The target is long-chain-fatty-acid--CoA ligase from Pseudomonadota.

Target sequence: MDKDGYIRLVDRKKDMVLVSGFNVFPNEMEDVLAGMDALLESACVGVPDDKTGEAVKVFCVRKDPTVAEEDVIAFCRQKLTAYKVPRHVEFVTELPKSTVGKILRRELRST

Starting minibinder sequence: SGELRRTLARILKMGAPAFFKEAIALFKELLNNPRLSDQAYANLREFIRMAQSLSPEEREKKLEFFKDEFAYIVNFVIEDLNQ

A model of the two together, with the target as the first chain:
């Protein structure tokens, strides 16, 4: 059921980013960023935005420490439609994870 | 590219009914340009799909969001044409 969307939609509905009522799926964003060789890993969350309800924010762990926010945004511009491109990029040394290795997006949203 | 920038500025000043009519028409014309990147075509098509999914009331409510998307996509197209 995973690629068919049923279980993924149920599990990811609470993680979905709603930009002016349009859906951005964190897994789509994270899959795109997995193709960026300069990054080790990434996580996508929604953050509050007065204009659009939520805005897309990504947290990135850099493999190449010279990577800047504009590099991540430029990479995403070539892979994603306009409203899905991150509004915010934050670089972190590690992502918060559960004991079984799942990224804890809730902890990222509170920052 | 200068003409497209002037068209962008003109359309951004419009209220919702005129903005959506003109933005959709411009983007449909840009889809005929053979020199754009695949991502530019995807952006143009997605904007049109999203805009056409809205009632007139929703268009008024989301006008500023769509103006931001419009400006982004026009600038993306300008970058493609300058390459």
């Amino acid at each position: 059921m995973d690629k068919d969307g049923y279980i993924r939609l149920v599990d990811r509905k609470k993680d979905m980013v709603l930009v002016s009522g349009f859906n951005v799926f964190p897994n789509e964003m994270e899959d795109v960023l997995a193709g960026m060789d300069a990054l080790l890993e990434s996580a996508c969350v929604g953050v509050p935005d007065d204009k659009t309800g939520e805005a897309v924010k990504v947290f990135c762990v850099r493999k190449d420490p010279t990577v800047a926010e504009e590099d991540v945004i430029a990479f995403c511009r070539q892979k994603l439609t306009a409203y899905k491109v991150p509004r915010h990029v934050e670089f972190v040394t590690e992502l918060p994870k559960s004991t079984v290795g799942k990224i804890l997006r809730r902890e990222l949203r509170s920052t | 590219s200068g003409e497209l920038r002037r068209t962008l500025a003109r359309i951004l000043k419009m209220g919702a009914p005129a903005f959506f009519k003109e933005a959709i028409a411009l983007f449909k014309e840009l889809l005929n340009n053979p020199r754009l990147s695949d991502q530019a075509y995807a952006n143009l098509r997605e904007f049109i799909r999203m805009a056409q999914s809205l009632s007139p009331e929703e268009r008024e409510k989301k006008l500023e969001f769509f103006k931001d998307e419009f400006a982004y996509i026009v600038n993306f197209v300008i970058e493609d044409l300058n390459q």

Every structure here is a computed model, and every verdict on binding is a prediction drawn from the modelled interface rather than a measurement.

## Mutant 1: p.Glu46Leu

Q: If the starting binder, our first reference, carried p.Glu46Leu, would it lose grip on the target?

A: Yes, its predicted grip would loosen greatly. Glu46, in binder helix 3, rests against target Thr81 and Tyr83 and hydrogen-bonds to the latter. Leucine's side chain cannot make that bond, which may be why the mutant has no reliable placement on the target.

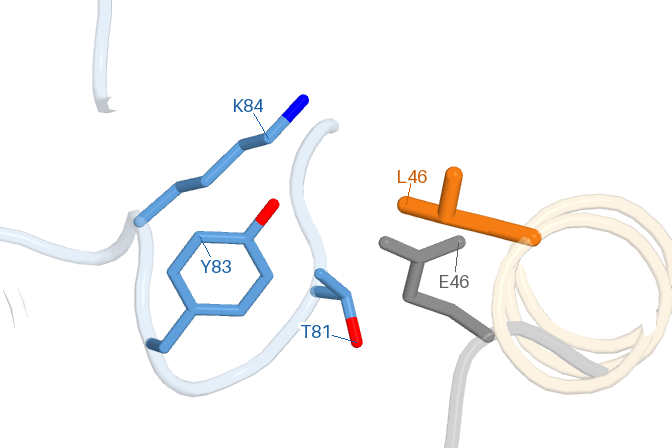
The p.Glu46Leu swap, with the old side chain gray, the new one orange, and target Thr81, Tyr83 and Lys84 blue. These views use one predicted model apiece and draw its polar contacts as dashes; the text goes by what most predictions agree on, which may be fewer bonds.

## Mutant 2: p.Ile73Met

Q: What does p.Ile73Met do to affinity for the target?

A: It reduces predicted affinity. Ile73, in binder helix 4, sits against target Ala82, which methionine only grazes. Binder Asn43 also loses its hydrogen bond to that alanine's backbone, and binder Glu46 its packing against target Tyr83. The longer, unbranched side chain may unsettle both helices.

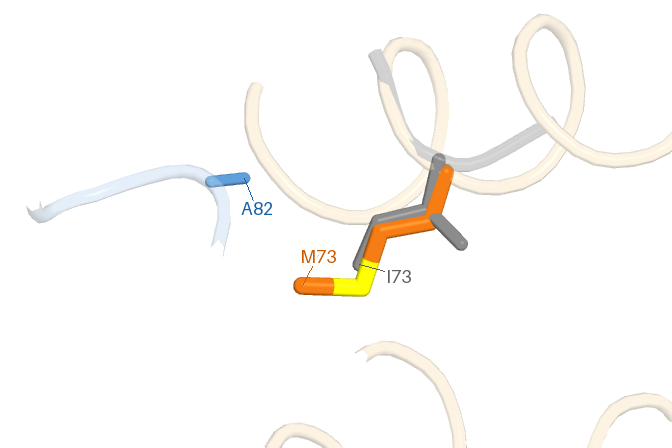
The p.Ile73Met swap beside target Ala82.

## Mutant 3: p.Gln39Arg

Q: Does p.Gln39Arg weaken or strengthen the binder's association with the target?

A: It greatly weakens the modelled association. Gln39, in binder helix 3, lies along target Gln78, Lys79 and Leu80 and hydrogen-bonds to the Leu80 backbone. Arginine keeps those neighbours but bonds to the Lys79 backbone instead. Binder Glu46 lets go of target Tyr83, and binder Ile73 of target Ala82, suggesting that accommodating arginine shifts the wider interface.

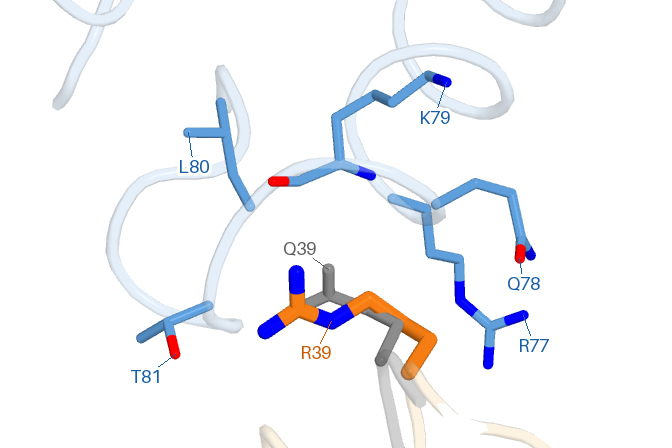
The p.Gln39Arg swap with target Arg77 through Thr81.

## Mutant 4: p.Asn43Gln

Q: Would a binder with p.Asn43Gln lose grip on the target?

A: Yes, its grip is predicted to loosen sharply. Asn43, in binder helix 3, hydrogen-bonds to the backbone of target Ala82. Glutamine offers the same amide one carbon farther out, yet no convincing bound arrangement emerges. The bond probably depends on asparagine's shorter reach.

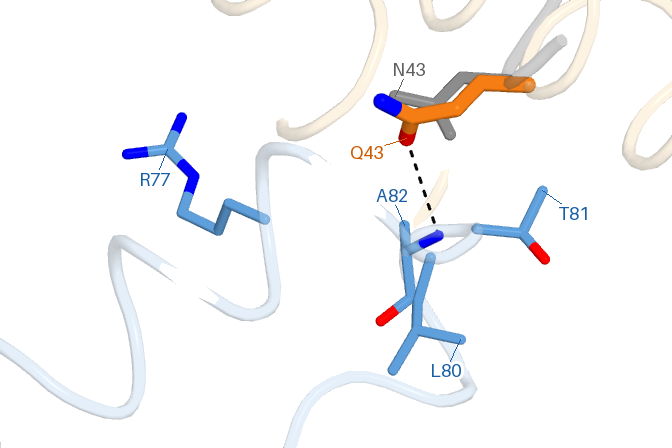
The p.Asn43Gln swap with target Arg77, Leu80, Thr81 and Ala82.

## Mutant 5: p.Glu69Gln

Q: Please excuse the basic question, but what does p.Glu69Gln do to affinity?

A: It raises predicted affinity, and this mutant becomes the reference. Glu69, in binder helix 4, contacts target Ala82 and Tyr83 and hydrogen-bonds to the Tyr83 backbone. Glutamine keeps both interactions with Tyr83 but leaves Ala82. Since no contact is added, the gain may come from removing a charge that is costly to shield from water.

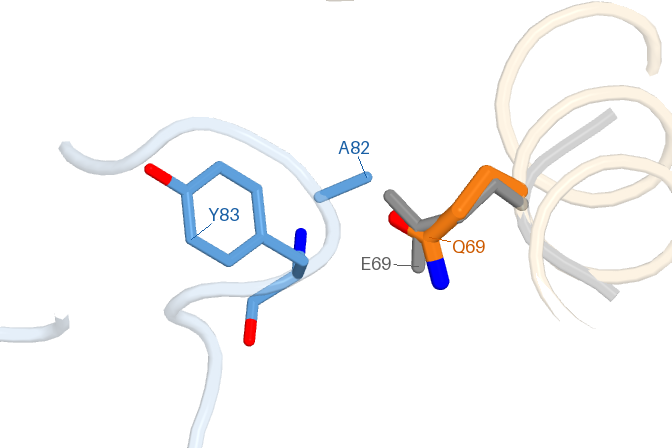
The p.Glu69Gln swap beside target Ala82 and Tyr83.

## Mutant 6: p.Lys62Ile

Q: Is the association weaker or stronger with p.Lys62Ile?

A: It is predicted to be weaker. Lys62, in binder helix 4, hydrogen-bonds to the backbone of target Ser20. Isoleucine leans on that serine but has no side-chain donor, and the packing apparently cannot repay the lost bond.

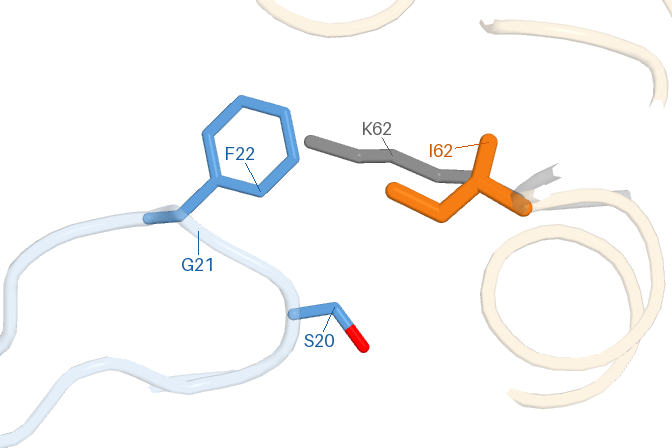
The p.Lys62Ile swap with target Ser20, Gly21 and Phe22.

## Mutant 7: p.Glu46Leu

Q: With Gln69 now in the binder, would p.Glu46Leu loosen its grip?

A: Yes, the modelled grip would loosen greatly. Binder Glu46 still contacts target Thr81 and hydrogen-bonds to target Tyr83, and leucine again leaves the binder's position uncertain. The gain at binder position 69 does not make this glutamate dispensable.

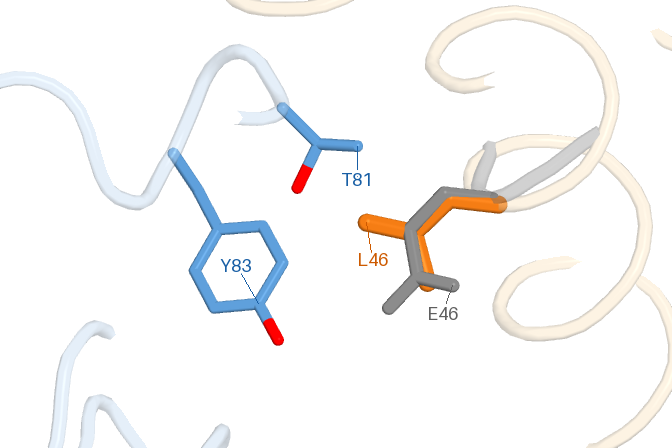
The p.Glu46Leu mutant laid onto the earlier design's pose, with target Thr81 and Tyr83.

## Mutant 8: p.Ile73Met

Q: What does p.Ile73Met do to affinity in the Gln69 reference?

A: It cuts predicted affinity steeply. Isoleucine's packing against target Ala82 gives way to glancing contact with target Thr81 and Ala82. Binder Gln39 and Asn43 lose their hydrogen bonds to the target backbone, and binder Glu46 stops resting on target Tyr83. Once again, a swap in helix 4 disturbs the contacts of helix 3.

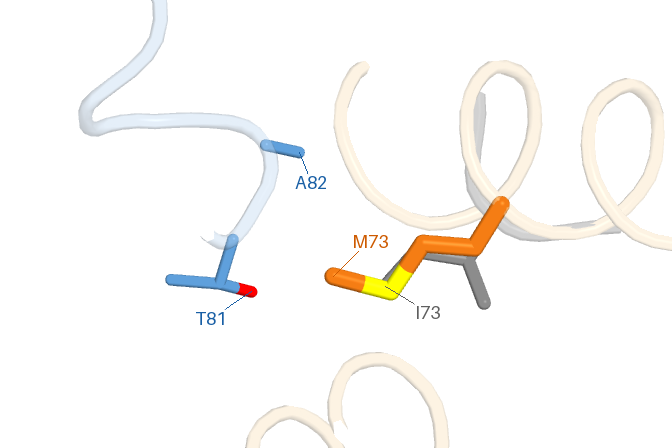
The p.Ile73Met swap beside target Thr81 and Ala82.

## Mutant 9: p.Ala71Asp

Q: Does p.Ala71Asp weaken or strengthen the association?

A: It does neither appreciably in the prediction, so the reference stands. Neither residue at this site in binder helix 4 keeps a lasting contact with the target, and the added charge probably stays in water.

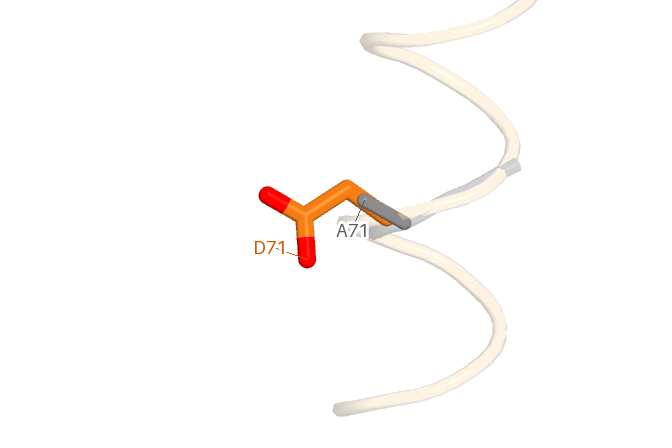
The p.Ala71Asp swap, with no target residue near enough to draw.

## Mutant 10: p.Lys61Glu

Q: If the p.Lys61Glu mutant were made, would it lose grip?

A: No, its predicted grip stays about the same, and the swap is not kept. The charge reverses at this site in binder helix 4, but neither side chain steadily engages the target, which likely explains the indifference.

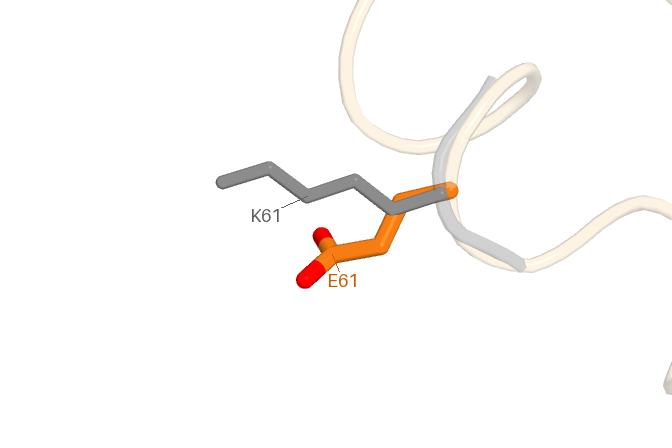
The p.Lys61Glu swap, with no target residue near enough to draw.

## Mutant 11: p.Glu79Trp

Q: How does p.Glu79Trp affect affinity?

A: It lowers computed affinity. Glu79, in binder helix 4, forms a salt bridge with target Arg77. Tryptophan gives up that charge pair and merely brushes target Gln78, so its large ring seems to earn little in return.

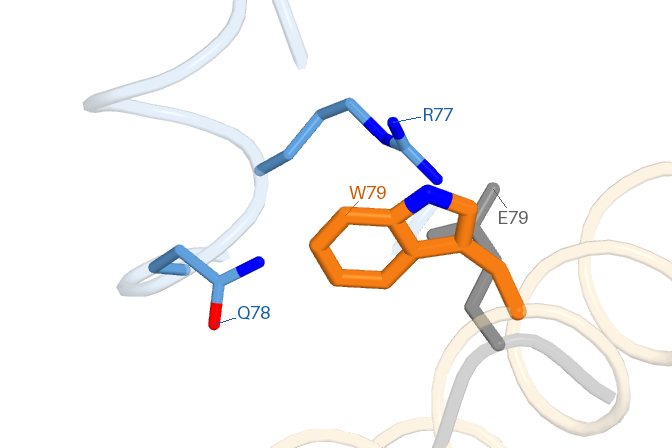
The p.Glu79Trp swap with target Arg77 and Gln78.

## Mutant 12: p.Ile73Phe

Q: Does p.Ile73Phe make the association weaker or stronger?

A: It makes the predicted association far weaker. Binder Ile73 fits against target Ala82, whereas phenylalanine yields no trustworthy model of the complex. Together with the methionine mutants, this suggests that being hydrophobic is not enough here and that a compact shape matters.

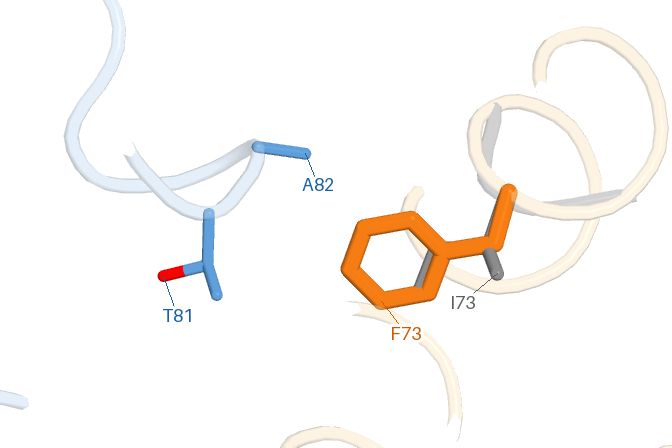
The p.Ile73Phe swap beside target Thr81 and Ala82.

## Mutant 13: p.Glu79Arg

Q: Would p.Glu79Arg cost the binder some grip?

A: Yes, its grip is expected to loosen. The salt bridge to target Arg77 is replaced by two neighbouring positive charges, and binder Tyr72 loses its hydrogen bond to that same target arginine. Both swaps at binder position 79 point to the value of a negative charge.

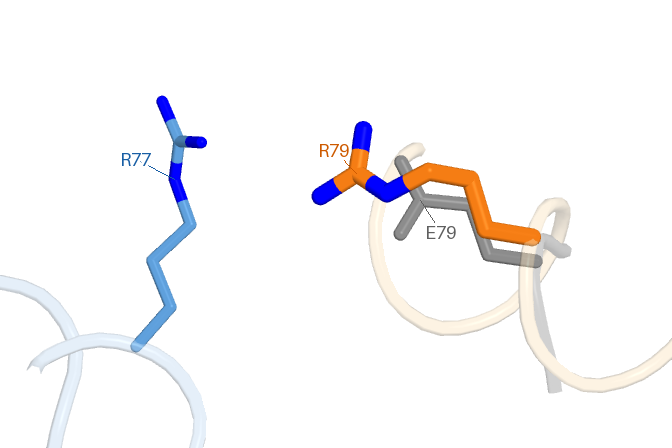
The p.Glu79Arg swap beside target Arg77.

## Mutant 14: p.Gln69Met

Q: What happens to affinity with p.Gln69Met?

A: Predicted affinity rises, and this mutant becomes the reference. Binder Gln69 touches target Tyr83 and hydrogen-bonds to its backbone. Methionine forgoes the bond but nestles against both target Ala82 and Tyr83. The progression from charged to neutral to nonpolar suggests that easy burial is worth more here than a hydrogen bond.

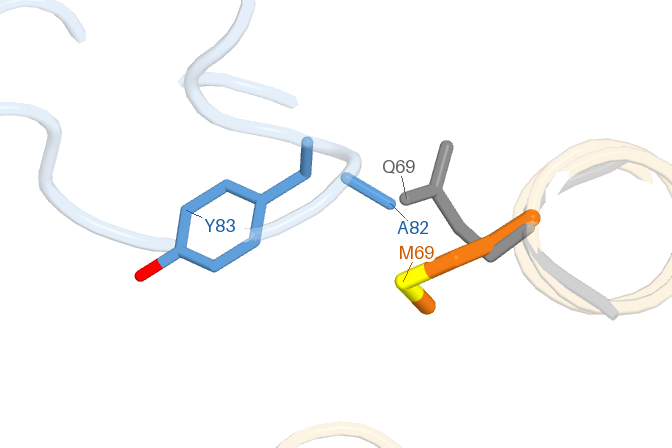
The p.Gln69Met swap with target Ala82 and Tyr83.

## Mutant 15: p.Phe65Leu

Q: Does p.Phe65Leu weaken or strengthen the association?

A: It severely weakens the computed association. Phe65, in binder helix 4, spans target Val19, Ser20, Phe22, Thr52 and Tyr83. With leucine, the binder cannot be placed with confidence. A smaller, nonaromatic side chain probably fails to cover this broad patch with its two aromatic rings.

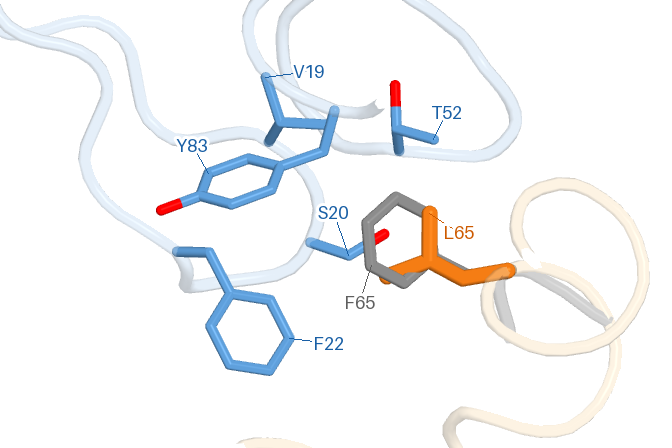
The p.Phe65Leu swap among target Val19, Ser20, Phe22, Thr52 and Tyr83.

## Mutant 16: p.Gln39Ile

Q: If the p.Gln39Ile mutant were made, would it lose grip?

A: No, its predicted grip would tighten, and it becomes the reference. Binder Gln39 lies against target Gln78 and Lys79 and hydrogen-bonds to the Leu80 backbone, while isoleucine packs against all three without the bond. Binder Asn43 now touches target Thr81, and binder Glu46 gains a hydrogen bond to that threonine and a salt bridge to target Lys84.

In exchange, binder Met69 loses contact with target Tyr83, and binder Ile73 with target Ala82. A better seating of helix 3 seems to outweigh these losses.

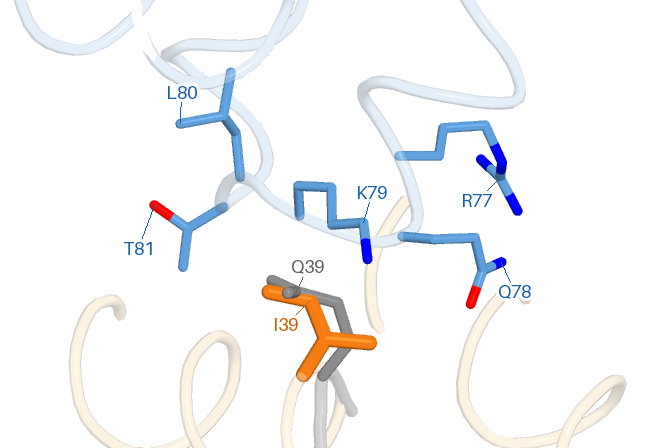
The p.Gln39Ile swap with target Arg77 through Thr81.

## Mutant 17: p.Asp68Glu

Q: What does p.Asp68Glu do to affinity?

A: It leaves predicted affinity about the same, so the reference stands. Asp68, in binder helix 4, pairs with target Lys51 in the starting design but has no stable partner in the current reference. Glutamate keeps the charge and only skims target Arg87, apparently too lightly to matter.

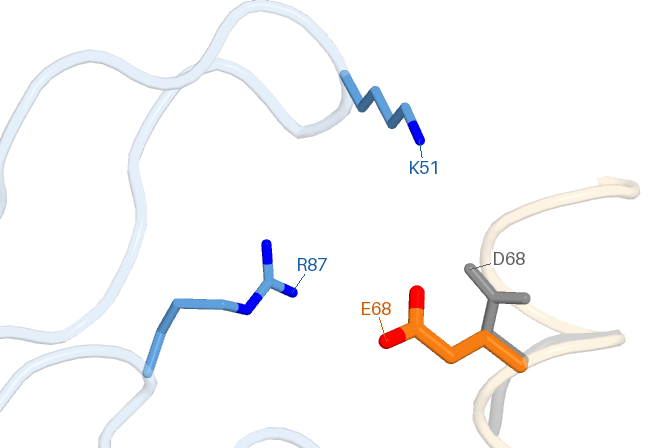
The p.Asp68Glu swap with target Lys51 and Arg87.

## Mutant 18: p.Glu46Tyr

Q: Is the association weakened or strengthened by p.Glu46Tyr?

A: It is greatly weakened in the model. Binder Glu46 now lies against target Thr81 and Tyr83, hydrogen-bonds to Thr81 and pairs with target Lys84. Tyrosine retains only the packing against Thr81. Its neutral hydroxyl, carried on a bulky ring, appears a poor substitute for the carboxylate.

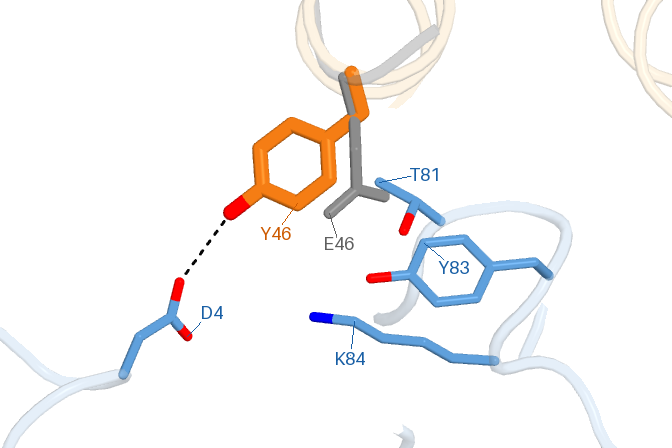
The p.Glu46Tyr swap with target Asp4, Thr81, Tyr83 and Lys84.

## Mutant 19: p.Glu46Trp

Q: Would the binder lose grip with p.Glu46Trp?

A: Yes, its predicted grip would loosen greatly. Tryptophan reaches target Phe22 and Tyr83 but abandons glutamate's polar links to target Thr81 and Lys84. Binder Met69 regains target Tyr83, yet binder Met50 and Phe65 both lose it, and binder Ile39 loses target Lys79. The ring seems to displace useful packing as well as removing the charge.

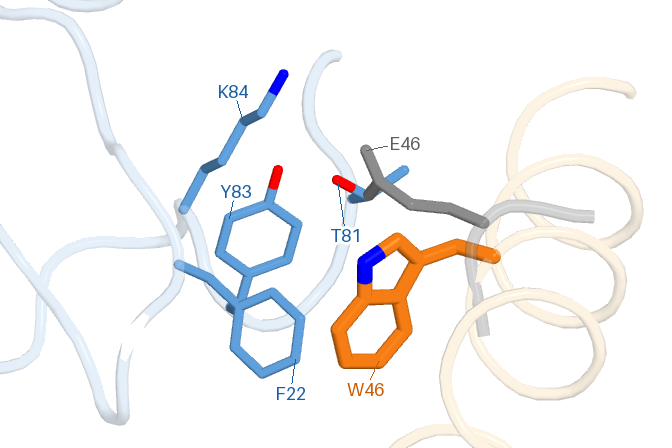
The p.Glu46Trp swap with target Phe22, Thr81, Tyr83 and Lys84.

## The final design and what the target favors

The best design carries p.Gln39Ile and p.Glu69Met, the latter reached by way of glutamine. It is predicted to bind far better than the starting binder, and its interface is modelled with confidence.

Final sequence: SGELRRTLARILKMGAPAFFKEAIALFKELLNNPRLSDIAYANLREFIRMAQSLSPEEREKKLEFFKDMFAYIVNFVIEDLNQ

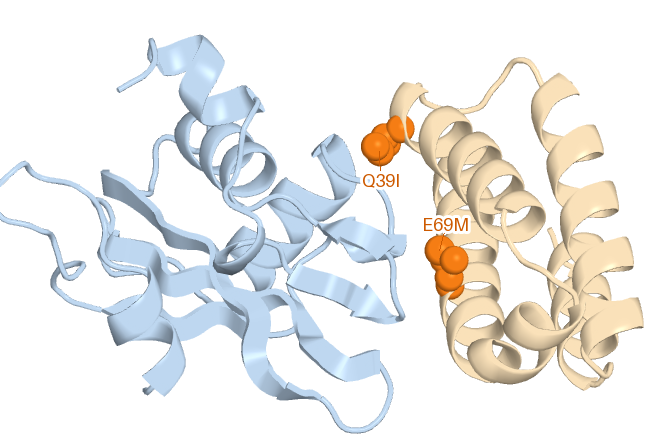
The whole final complex, with the target pale blue, the binder pale orange, and the changed side chains, binder Ile39 and Met69, as orange spheres.

Along binder helix 3, the predictions favor nonpolar packing beside precisely placed polar groups. Ile39 covers target Gln78 through Leu80, the short amide of Asn43 meets the backbone of target Ala82, and the carboxylate of Glu46 engages target Thr81 and Lys84.

Along binder helix 4, they favor a hydrogen-bond donor at 62 for target Ser20, an aromatic ring at 65 for the patch around target Phe22 and Tyr83, methionine at 69 against target Ala82, and an acid at 79 for target Arg77. Compact isoleucine fares best at binder position 73, although its alternatives are compared only before it loses direct contact. Binder Met50 and Phe66 also meet target Phe22, and binder Tyr72 and Phe76 meet target Arg77, but no swap tests them.

In the binder, the predictions argue against nonpolar or aromatic replacements at 46, a longer amide at 43, arginine at 39, isoleucine at 62, leucine at 65, longer or bulkier residues at 73, and loss of the negative charge at 79. The swaps at 61, 68 and 71, which have little contact with the target, leave predicted binding essentially unchanged.